# Side-chain edits in a minibinder against an archaeal metallopeptidase domain

The starting design was a 72-residue minibinder with four helices and a C-terminal strand, modelled against a metallopeptidase domain-containing protein from a Candidatus Aenigmatarchaeota archaeon.

Target sequence: MTNYSRELEKASDVSELFEIVKHVVKDFIGRERPGLVLGLAELGGQPGAFIGAFHPVGSNLIVLNKNPLNIIEHTRPEYYKYYVFHLLLHEYLHTIGILDENYNRYVTRTISESTFGRNHPVAVISRDMTRLFPEVIYASMGWTPNNRPKIEIVENFEDGNISYIG

Starting binder sequence: SEDEEIKELLKLEGVEVDEEDAEFIMKEIKKDIEDEEDIKKLEKLLKSGVRNLARILLFFVKRGMRFGFSFI

This is the structural model for those sequences.
Amino acid sequence: MTNYSRELEKASDVSELFEIVKHVVKDFIGRERPGLVLGLAELGGQPGAFIGAFHPVGSNLIVLNKNPLNIIEHTRPEYYKYYVFHLLLHEYLHTIGILDENYNRYVTRTISESTFGRNHPVAVISRDMTRLFPEVIYASMGWTPNNRPKIEIVENFEDGNISYIG
Amino acid sequence: SEDEEIKELLKLEGVEVDEEDAEFIMKEIKKDIEDEEDIKKLEKLLKSGVRNLARILLFFVKRGMRFGFSFI
């Protein structure tokens, strides 16, 4: 019997978080999808209006917005890991065929509460993240990057490219 | 390979977005957004001149792709 809360606390990078996301989803739904690519981009934002992540349907790509990531890492570092886990879970469910956003939010919440318990930060985020991240939600000014768009690909996101046969 | 094709598609150099492109993005994407608050957030972002977001979204919208979003 897998203790995902303990594994989540042990995870030290995004690749390890994503492995937990995949295992949790396989346990709950019985589906899995390899070959995903994680990108990071400064997508900007406005007070009360950020896109945290997105998935272009039909691709292997998940993109996380660096701007709220950076804010949360500096202002609420104790919740950063749970925020990233939530985003990866939500977008991963899109990649395995849960396309309807309301249904995705329902499944995300159900998995999060079932796996970690209703009061765990991942479950709290899945219901309403506004209470945990006021520096993102109530920012006094926006983030409007003017640089050329760049999606930075995270290396070794799925360490499964390293073949350990035996 | 598919991974290398995705990486090439993600290099969005030189894409320019004007007000008409922003309206096109909004028109196409909001067909798939059910939550009124999420629609308002996307409108606010596109009107504020968040150029990286608009350029990236336009790239995929022009290729007929739709999106899963996580709004904050």

The binder's strand, Phe67 to Ile72, paired with the target strand spanning Phe50 to His55. Its third and fourth helices lay against target Ile51, Phe54 and nearby loops, while its Asp35 and Asp38 formed salt bridges with target Arg105.

All structures and effects on binding here were computed rather than measured, and are at best plausible estimates. Each step was compared with the reference, meaning the best design up to that point. Residues belong to the binder unless marked as the target's.

## Step 1: Val50 to Ile, Leu53 to Phe, Arg66 to Met

These edits were predicted to weaken binding and were not kept. Loop residue Ile50 reached beyond target Gly44 to Gly45 and Trp143, Phe53 retained the leucine's contacts with target Leu43 and Ile51, and Met66 added packing on target Val57. The contacts did not explain the decline.

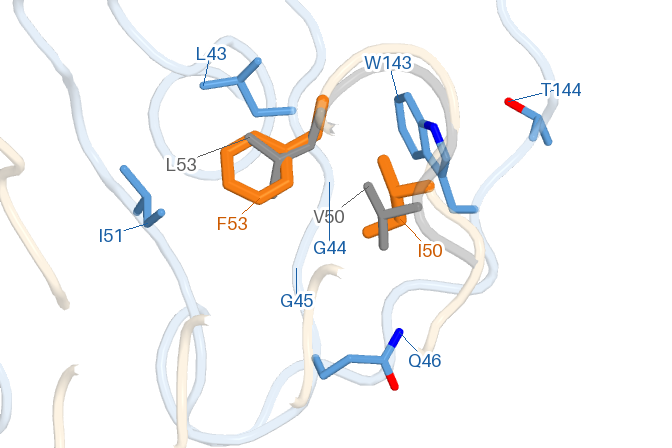
Val50 to Ile and Leu53 to Phe near target Leu43, Gly44, Ile51 and Trp143, with old side chains gray, new ones orange and target residues blue. Each close-up shows one of several predicted models, with close polar atoms joined by dashes; the text counts only contacts that most of the models share.

## Step 2: Leu42 to Val, Leu45 to Ala, Val50 to Met

The combination underperformed in silico and was dropped. In the third helix, Leu45 had covered target Gly45, Gln46, Ala49 and Ile51, whereas alanine only grazed Ala49. Position 42 stayed marginal, and Met50 added contact with target Gly45. Lost hydrophobic packing at 45 was a plausible cause, though not an isolated one.

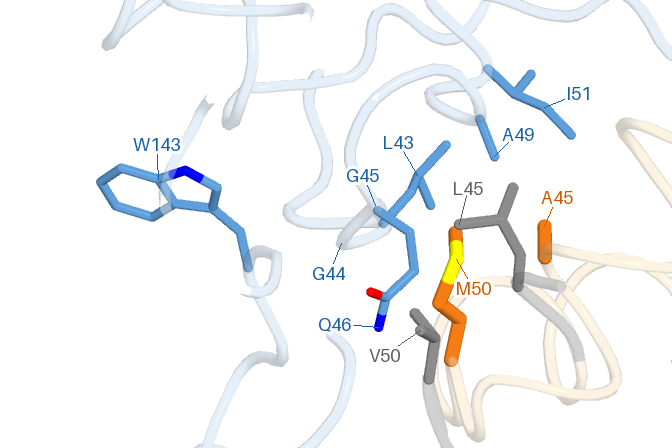
Val50 to Met and Leu45 to Ala beside target Gly44, Gly45, Ala49 and Ile51.

## Step 3: Glu13 to Ser, Asn52 to His, Phe67 to Tyr

This set was computed to be strongly unfavorable and was discarded. In the reference, Glu13 paired with target Arg148, Asn52 hydrogen-bonded to the backbone of target Glu42, and Phe67 rested on target Phe54. The variant could not be placed reliably, leaving the cause open.

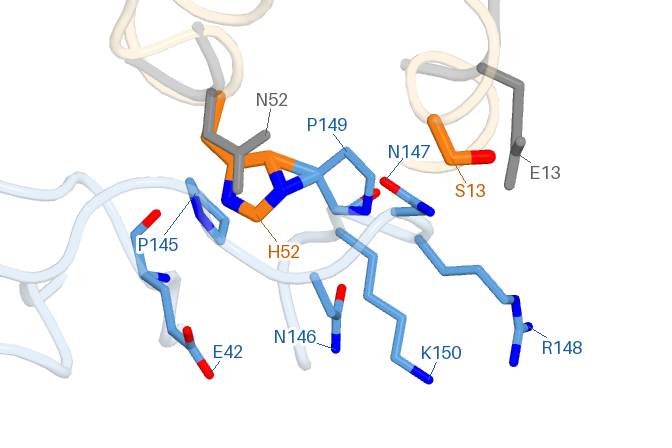
Asn52 to His and Glu13 to Ser with target Glu42, Arg148 and Pro149.

## Step 4: Glu13 to Pro, Lys41 to Ile, Leu53 to Tyr

Binding was predicted to weaken sharply, and the reference stood. Lys41 had touched target Ala49, and Leu53 had lain against target Leu43 and Ile51. Tyrosine might have fitted that nonpolar patch poorly, or proline might have strained the loop at 13, but no dependable pose emerged to tell.

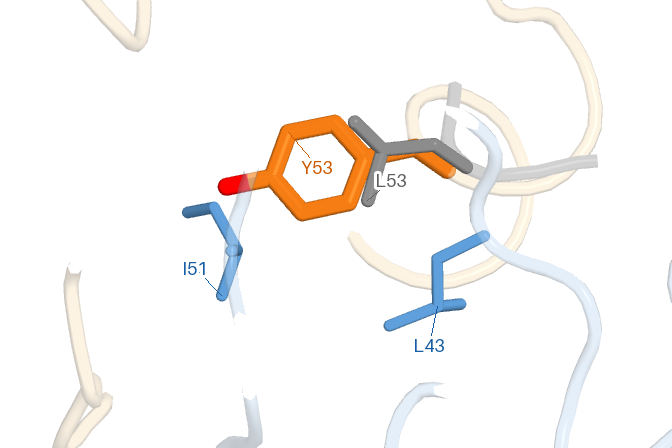
Leu53 to Tyr beside target Leu43 and Ile51.

## Step 5: Arg66 to Glu

Reversing this charge was neutral in silico and was not adopted. Glutamate preserved the backbone hydrogen bond to target Val57 and added packing against it. A main-chain bond needs no particular side chain, which probably explained the tolerance.

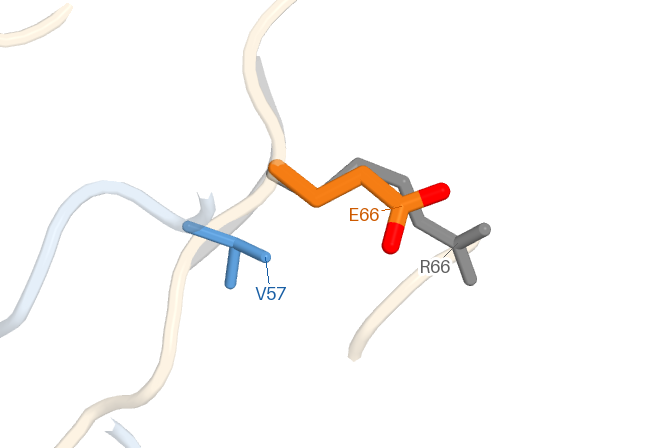
Arg66 to Glu next to target Val57.

## Step 6: Leu45 to Tyr

Tyrosine at 45 underperformed badly in silico and was rejected. It gave up contact with target Gln46 but gained packing on target Gly44 and Phe50, plus hydrogen bonds to target Asn65 and the backbone of Gly44 and Ile51. Despite these gains, a bulky ring with a hydroxyl may have suited the site less well than leucine.

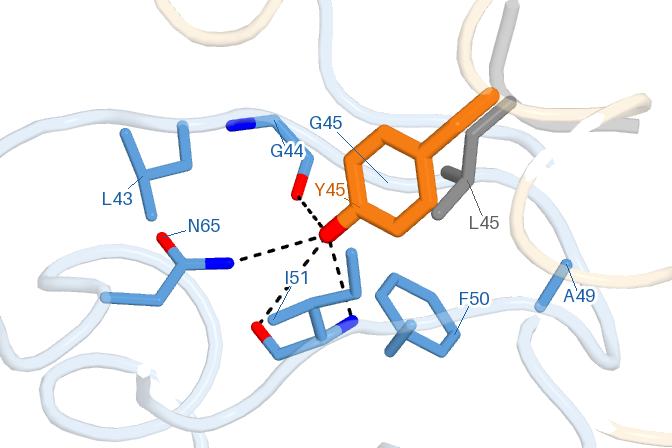
Leu45 to Tyr among target Gly44, Phe50, Ile51 and Asn65.

## Step 7: Ile6 to Val, Leu42 to Phe, Phe71 to Tyr

Together these were predicted to weaken binding greatly, so none was kept. Val6 only brushed the target, Phe42 gained packing on target Ile51, and Tyr71 stayed on that same residue. The salt bridge from Asp35 to target Arg105 disappeared. Crowding around target Ile51 was possible, but no single edit could be blamed.

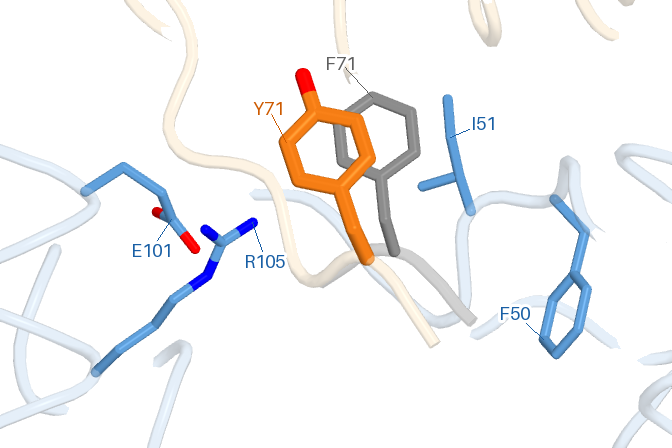
Phe71 to Tyr with target Phe50, Ile51, Glu101 and Arg105.

## Step 8: Leu45 to Ile

The computed result was essentially unchanged, and leucine stayed. Isoleucine held target Gly45, Ala49 and Ile51 while exchanging Gln46 for Phe50. Taken with the alanine and tyrosine variants, this suggested a preference for a medium-sized aliphatic side chain.

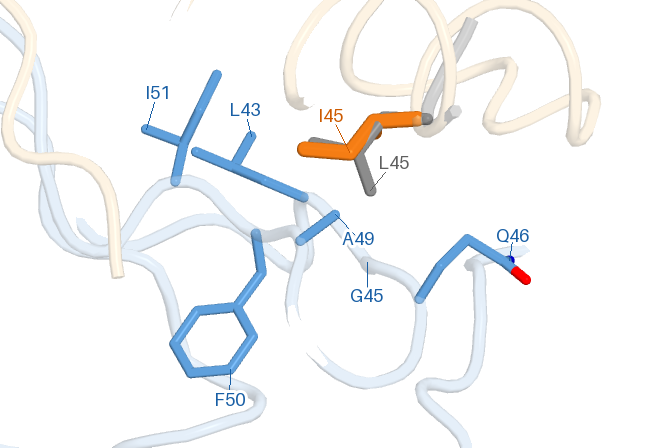
Leu45 to Ile against target Gly45, Ala49, Phe50 and Ile51.

## Step 9: Glu13 to Gln

Glutamine left predicted binding about level and was not retained. The salt bridge to target Arg148 gave way to a glancing contact. That ion pair thus seemed dispensable, making its loss alone an unlikely explanation for steps 3 and 4.

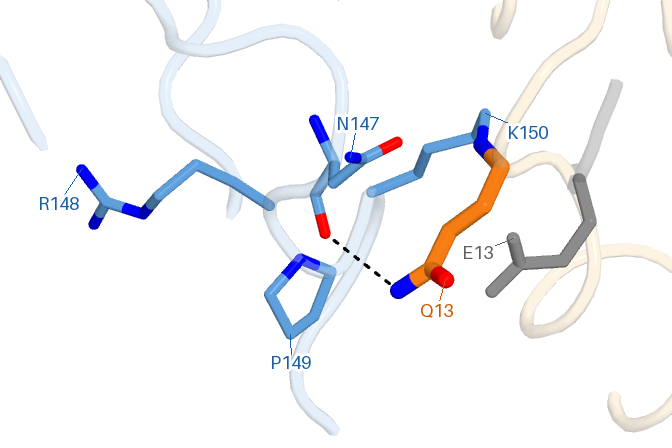
Glu13 to Gln near target Arg148 and Pro149.

## Step 10: Glu2 to Gln, Arg66 to Glu, Phe67 to Ile

This variant outperformed the reference in silico and replaced it. In the first helix, Gln2 kept the hydrogen bond to target Asn60, added bonds to the backbone of target Gly58 and Asn60, and packed against target Ser59. Ile67 remained on target Phe54, which Phe60 now also reached. Since Glu66 alone had been neutral, the gain probably involved position 2 or 67, but the two were not separated.

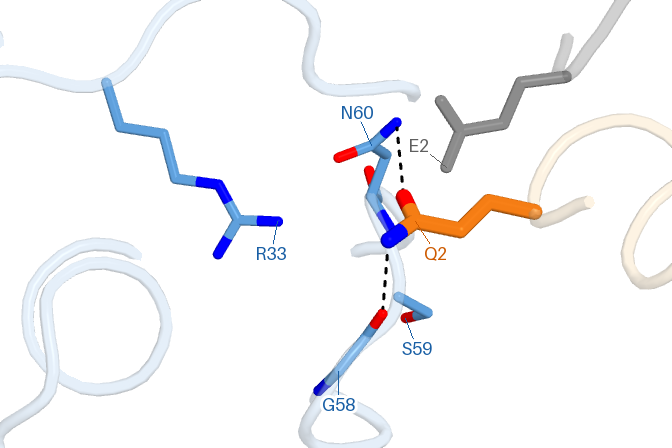
Glu2 to Gln at target Gly58, Ser59 and Asn60, with the old binder laid onto the new pose.

## Step 11: Val50 to Glu

This edit was computed to be neutral and was left out. Valine had made only faint contact in the new reference, while glutamate packed on target Gly44 and hydrogen-bonded to target Gln46 and the Gly45 backbone. Such bonds may merely have replaced bonds to water.

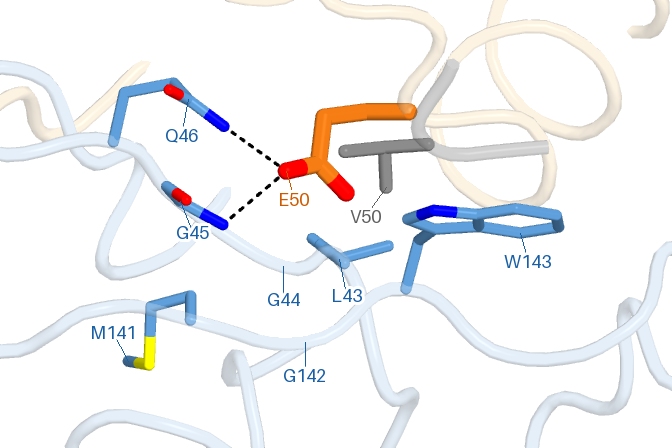
Val50 to Glu beside target Gly44, Gly45 and Gln46.

## Step 12: Leu9 to Trp, Leu45 to Ala, Ile72 to Trp

The trio was computed to be unfavorable and was dropped. Trp9 lost the leucine's contact with target Ile151, and Ala45 again shed packing. Ile72 had filled a pocket of target Phe50, Gly52, Pro68, Tyr83, Met129 and Val136. Tryptophan touched only Phe50 and Met129 there and lost the backbone bond to Phe50, suggesting it was too large, although any of these losses could have contributed.

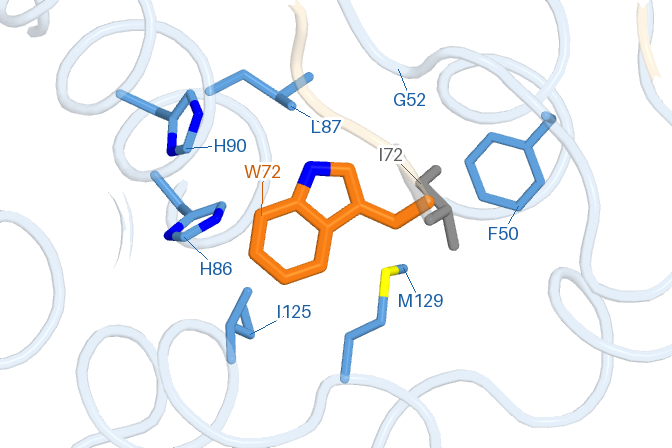
Ile72 to Trp with target Phe50, Gly52 and Met129.

## Step 13: Ser48 to Ala

Alanine made no appreciable difference in silico, and serine stayed. Both packed on target Gln46 from the third helix, so the hydroxyl appeared unnecessary.

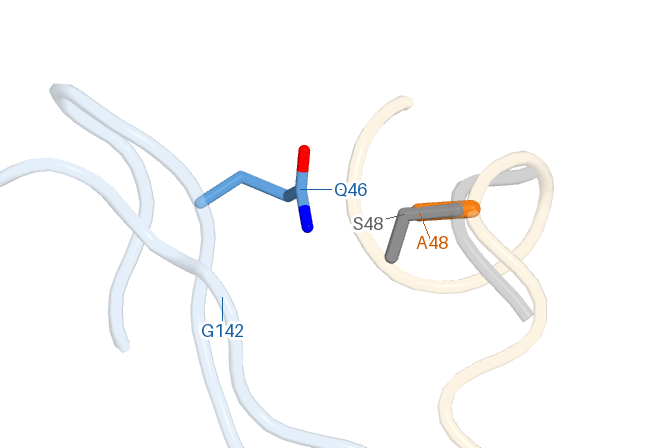
Ser48 to Ala next to target Gln46.

## Step 14: Glu66 to Lys

Predicted binding held steady with lysine, which was not carried forward. The backbone bond and packing with target Val57 both persisted, supporting the inference that charge mattered little here.

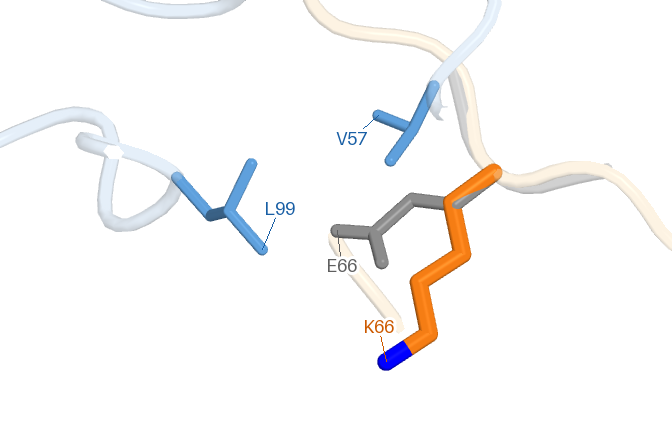
Glu66 to Lys near target Val57 and Leu99.

## Step 15: Ile6 to Val, Phe60 to Leu, Ile67 to Gly

These edits were predicted to weaken binding severely and were discarded. Ile6 had been peripheral, but Phe60 had covered target Phe54 and Pro56, and Ile67 had also rested on Phe54. Smaller side chains may have uncovered this patch, and glycine may have loosened the strand, though the modelled pose was too uncertain to confirm either.

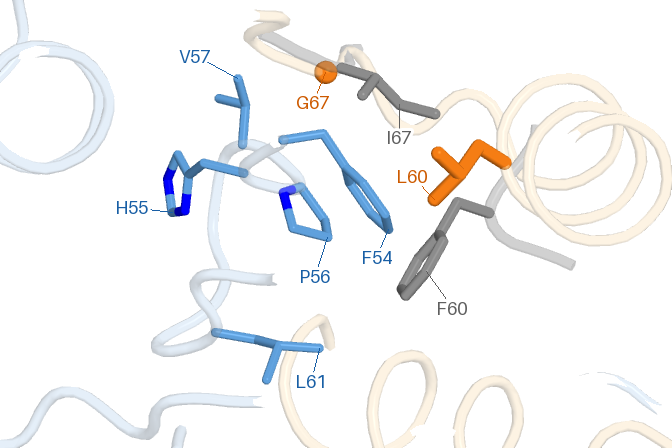
Ile67 to Gly and Phe60 to Leu by target Phe54 and Pro56.

## Step 16: Asp38 to Leu

Leucine underperformed in silico, so aspartate remained. The salt bridge from the third helix to target Arg105 was replaced by a slight touch on target Glu101. Placing a hydrocarbon among these charged residues, at the cost of the ion pair, was the likely penalty.

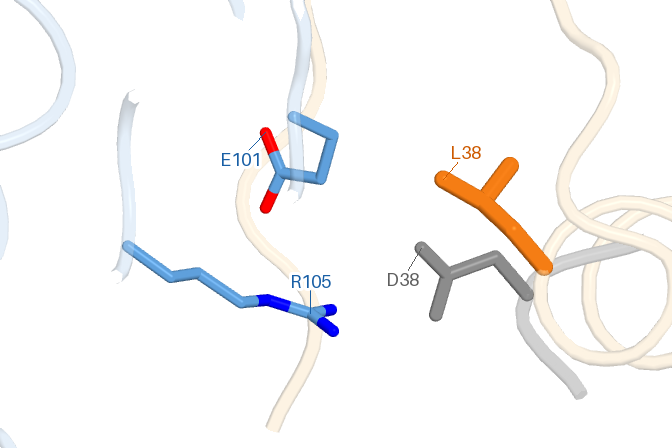
Asp38 to Leu near target Glu101 and Arg105.

## Step 17: Gly68 to Lys

Lysine was predicted to strengthen binding, and this design became the reference. Glycine had offered only a backbone bond to target His55. Lysine kept it, packed against target Val57 and His94, and hydrogen-bonded to the backbone of target Leu99. Its long hydrocarbon stem and terminal amine apparently used space that glycine had left empty, and it may also have stiffened the strand.

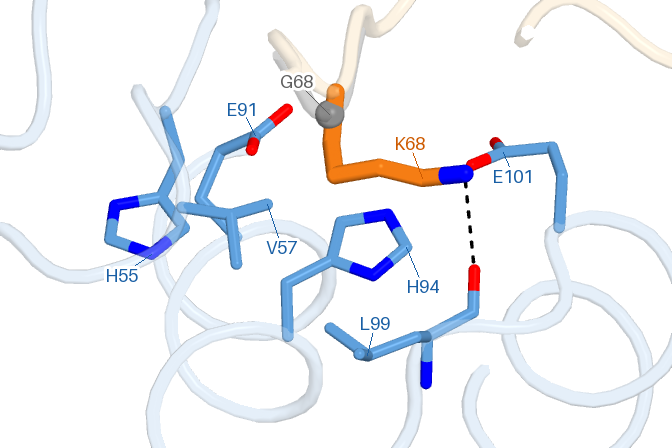
Gly68 to Lys among target His55, Val57, His94 and Leu99.

## Step 18: Val50 to Glu, Ile56 to Ala, Met65 to Phe

The net computed effect was negligible, and the edits were not kept. Glu50 repeated its earlier hydrogen bonds, and Phe65 took over the methionine's contacts with target Pro56 and Ser59. Ala56 lost most of the isoleucine's packing on target Phe54, Lys150 and Ile151, a loss that was either minor or offset.

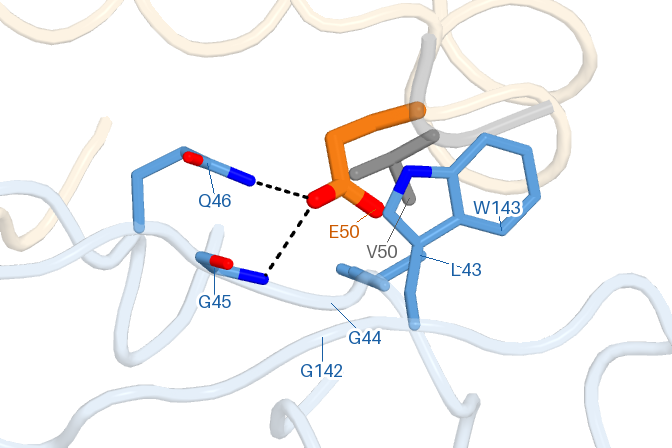
Val50 to Glu with target Gly44, Gly45 and Gln46.

## Step 19: Ser48 to Ala, Val50 to Glu, Asn52 to Met

This combination matched the reference in silico without displacing it. Ala48 and Glu50 behaved as before. In the fourth helix, Met52 traded hydrogen bonds to the backbone of target Glu42 and Lys150 for broader packing on target Pro149, Lys150 and Ile151, apparently an even exchange.

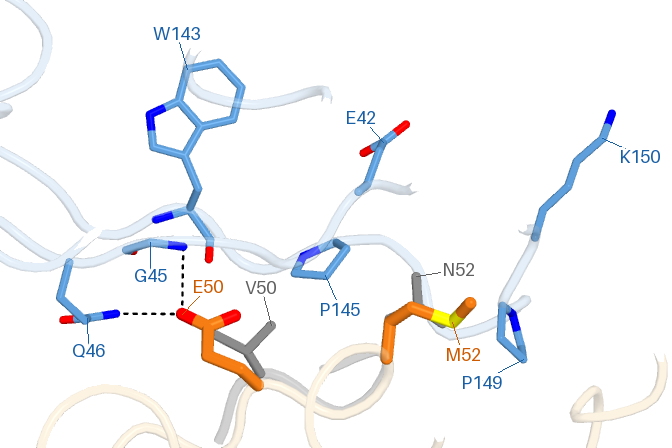
Asn52 to Met and Val50 to Glu near target Glu42, Gln46, Pro149 and Lys150.

## The final design

The best design came from step 17 and carried Glu2 to Gln, Arg66 to Glu, Phe67 to Ile and Gly68 to Lys. It outperformed the start in silico, and its interface was predicted with confidence.

Final binder sequence: SQDEEIKELLKLEGVEVDEEDAEFIMKEIKKDIEDEEDIKKLEKLLKSGVRNLARILLFFVKRGMEIKFSFI

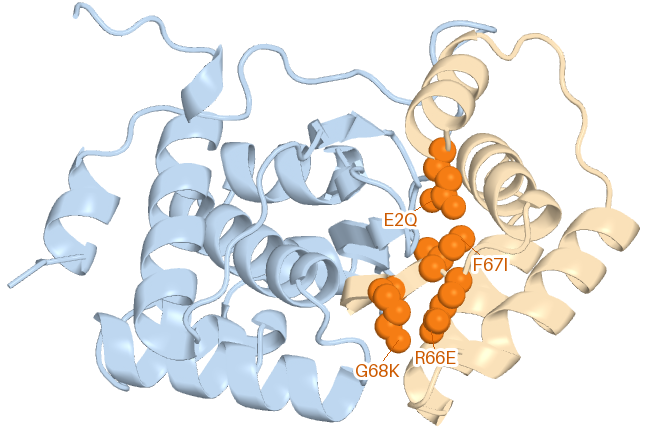
The whole final complex, with the target pale blue, the binder pale orange and side chains that differ from the start as orange spheres.

## What the target wants from a binder

The predictions favored a strand paired along target Phe50 to His55, with lysine at 68 reaching target His94 and Leu99, and isoleucine at 72 in the pocket by target Tyr83 and Met129. The best model covered target Ile51 and Phe54 with nonpolar residues at 45, 53, 60, 67, 69 and 71. Single edits supported leucine or isoleucine at 45 and an acidic residue at 38, facing target Arg105. Positions 13, 48, 50 and 66 each accepted some change without benefit.

The predictions argued against tyrosine at 45 and leucine at 38. On the weaker evidence of combined edits, they also disfavored alanine at 45, aromatic residues at 53, tryptophan at 72, and shrinking 60 and 67 together. Additional contacts alone did not reliably improve predicted binding.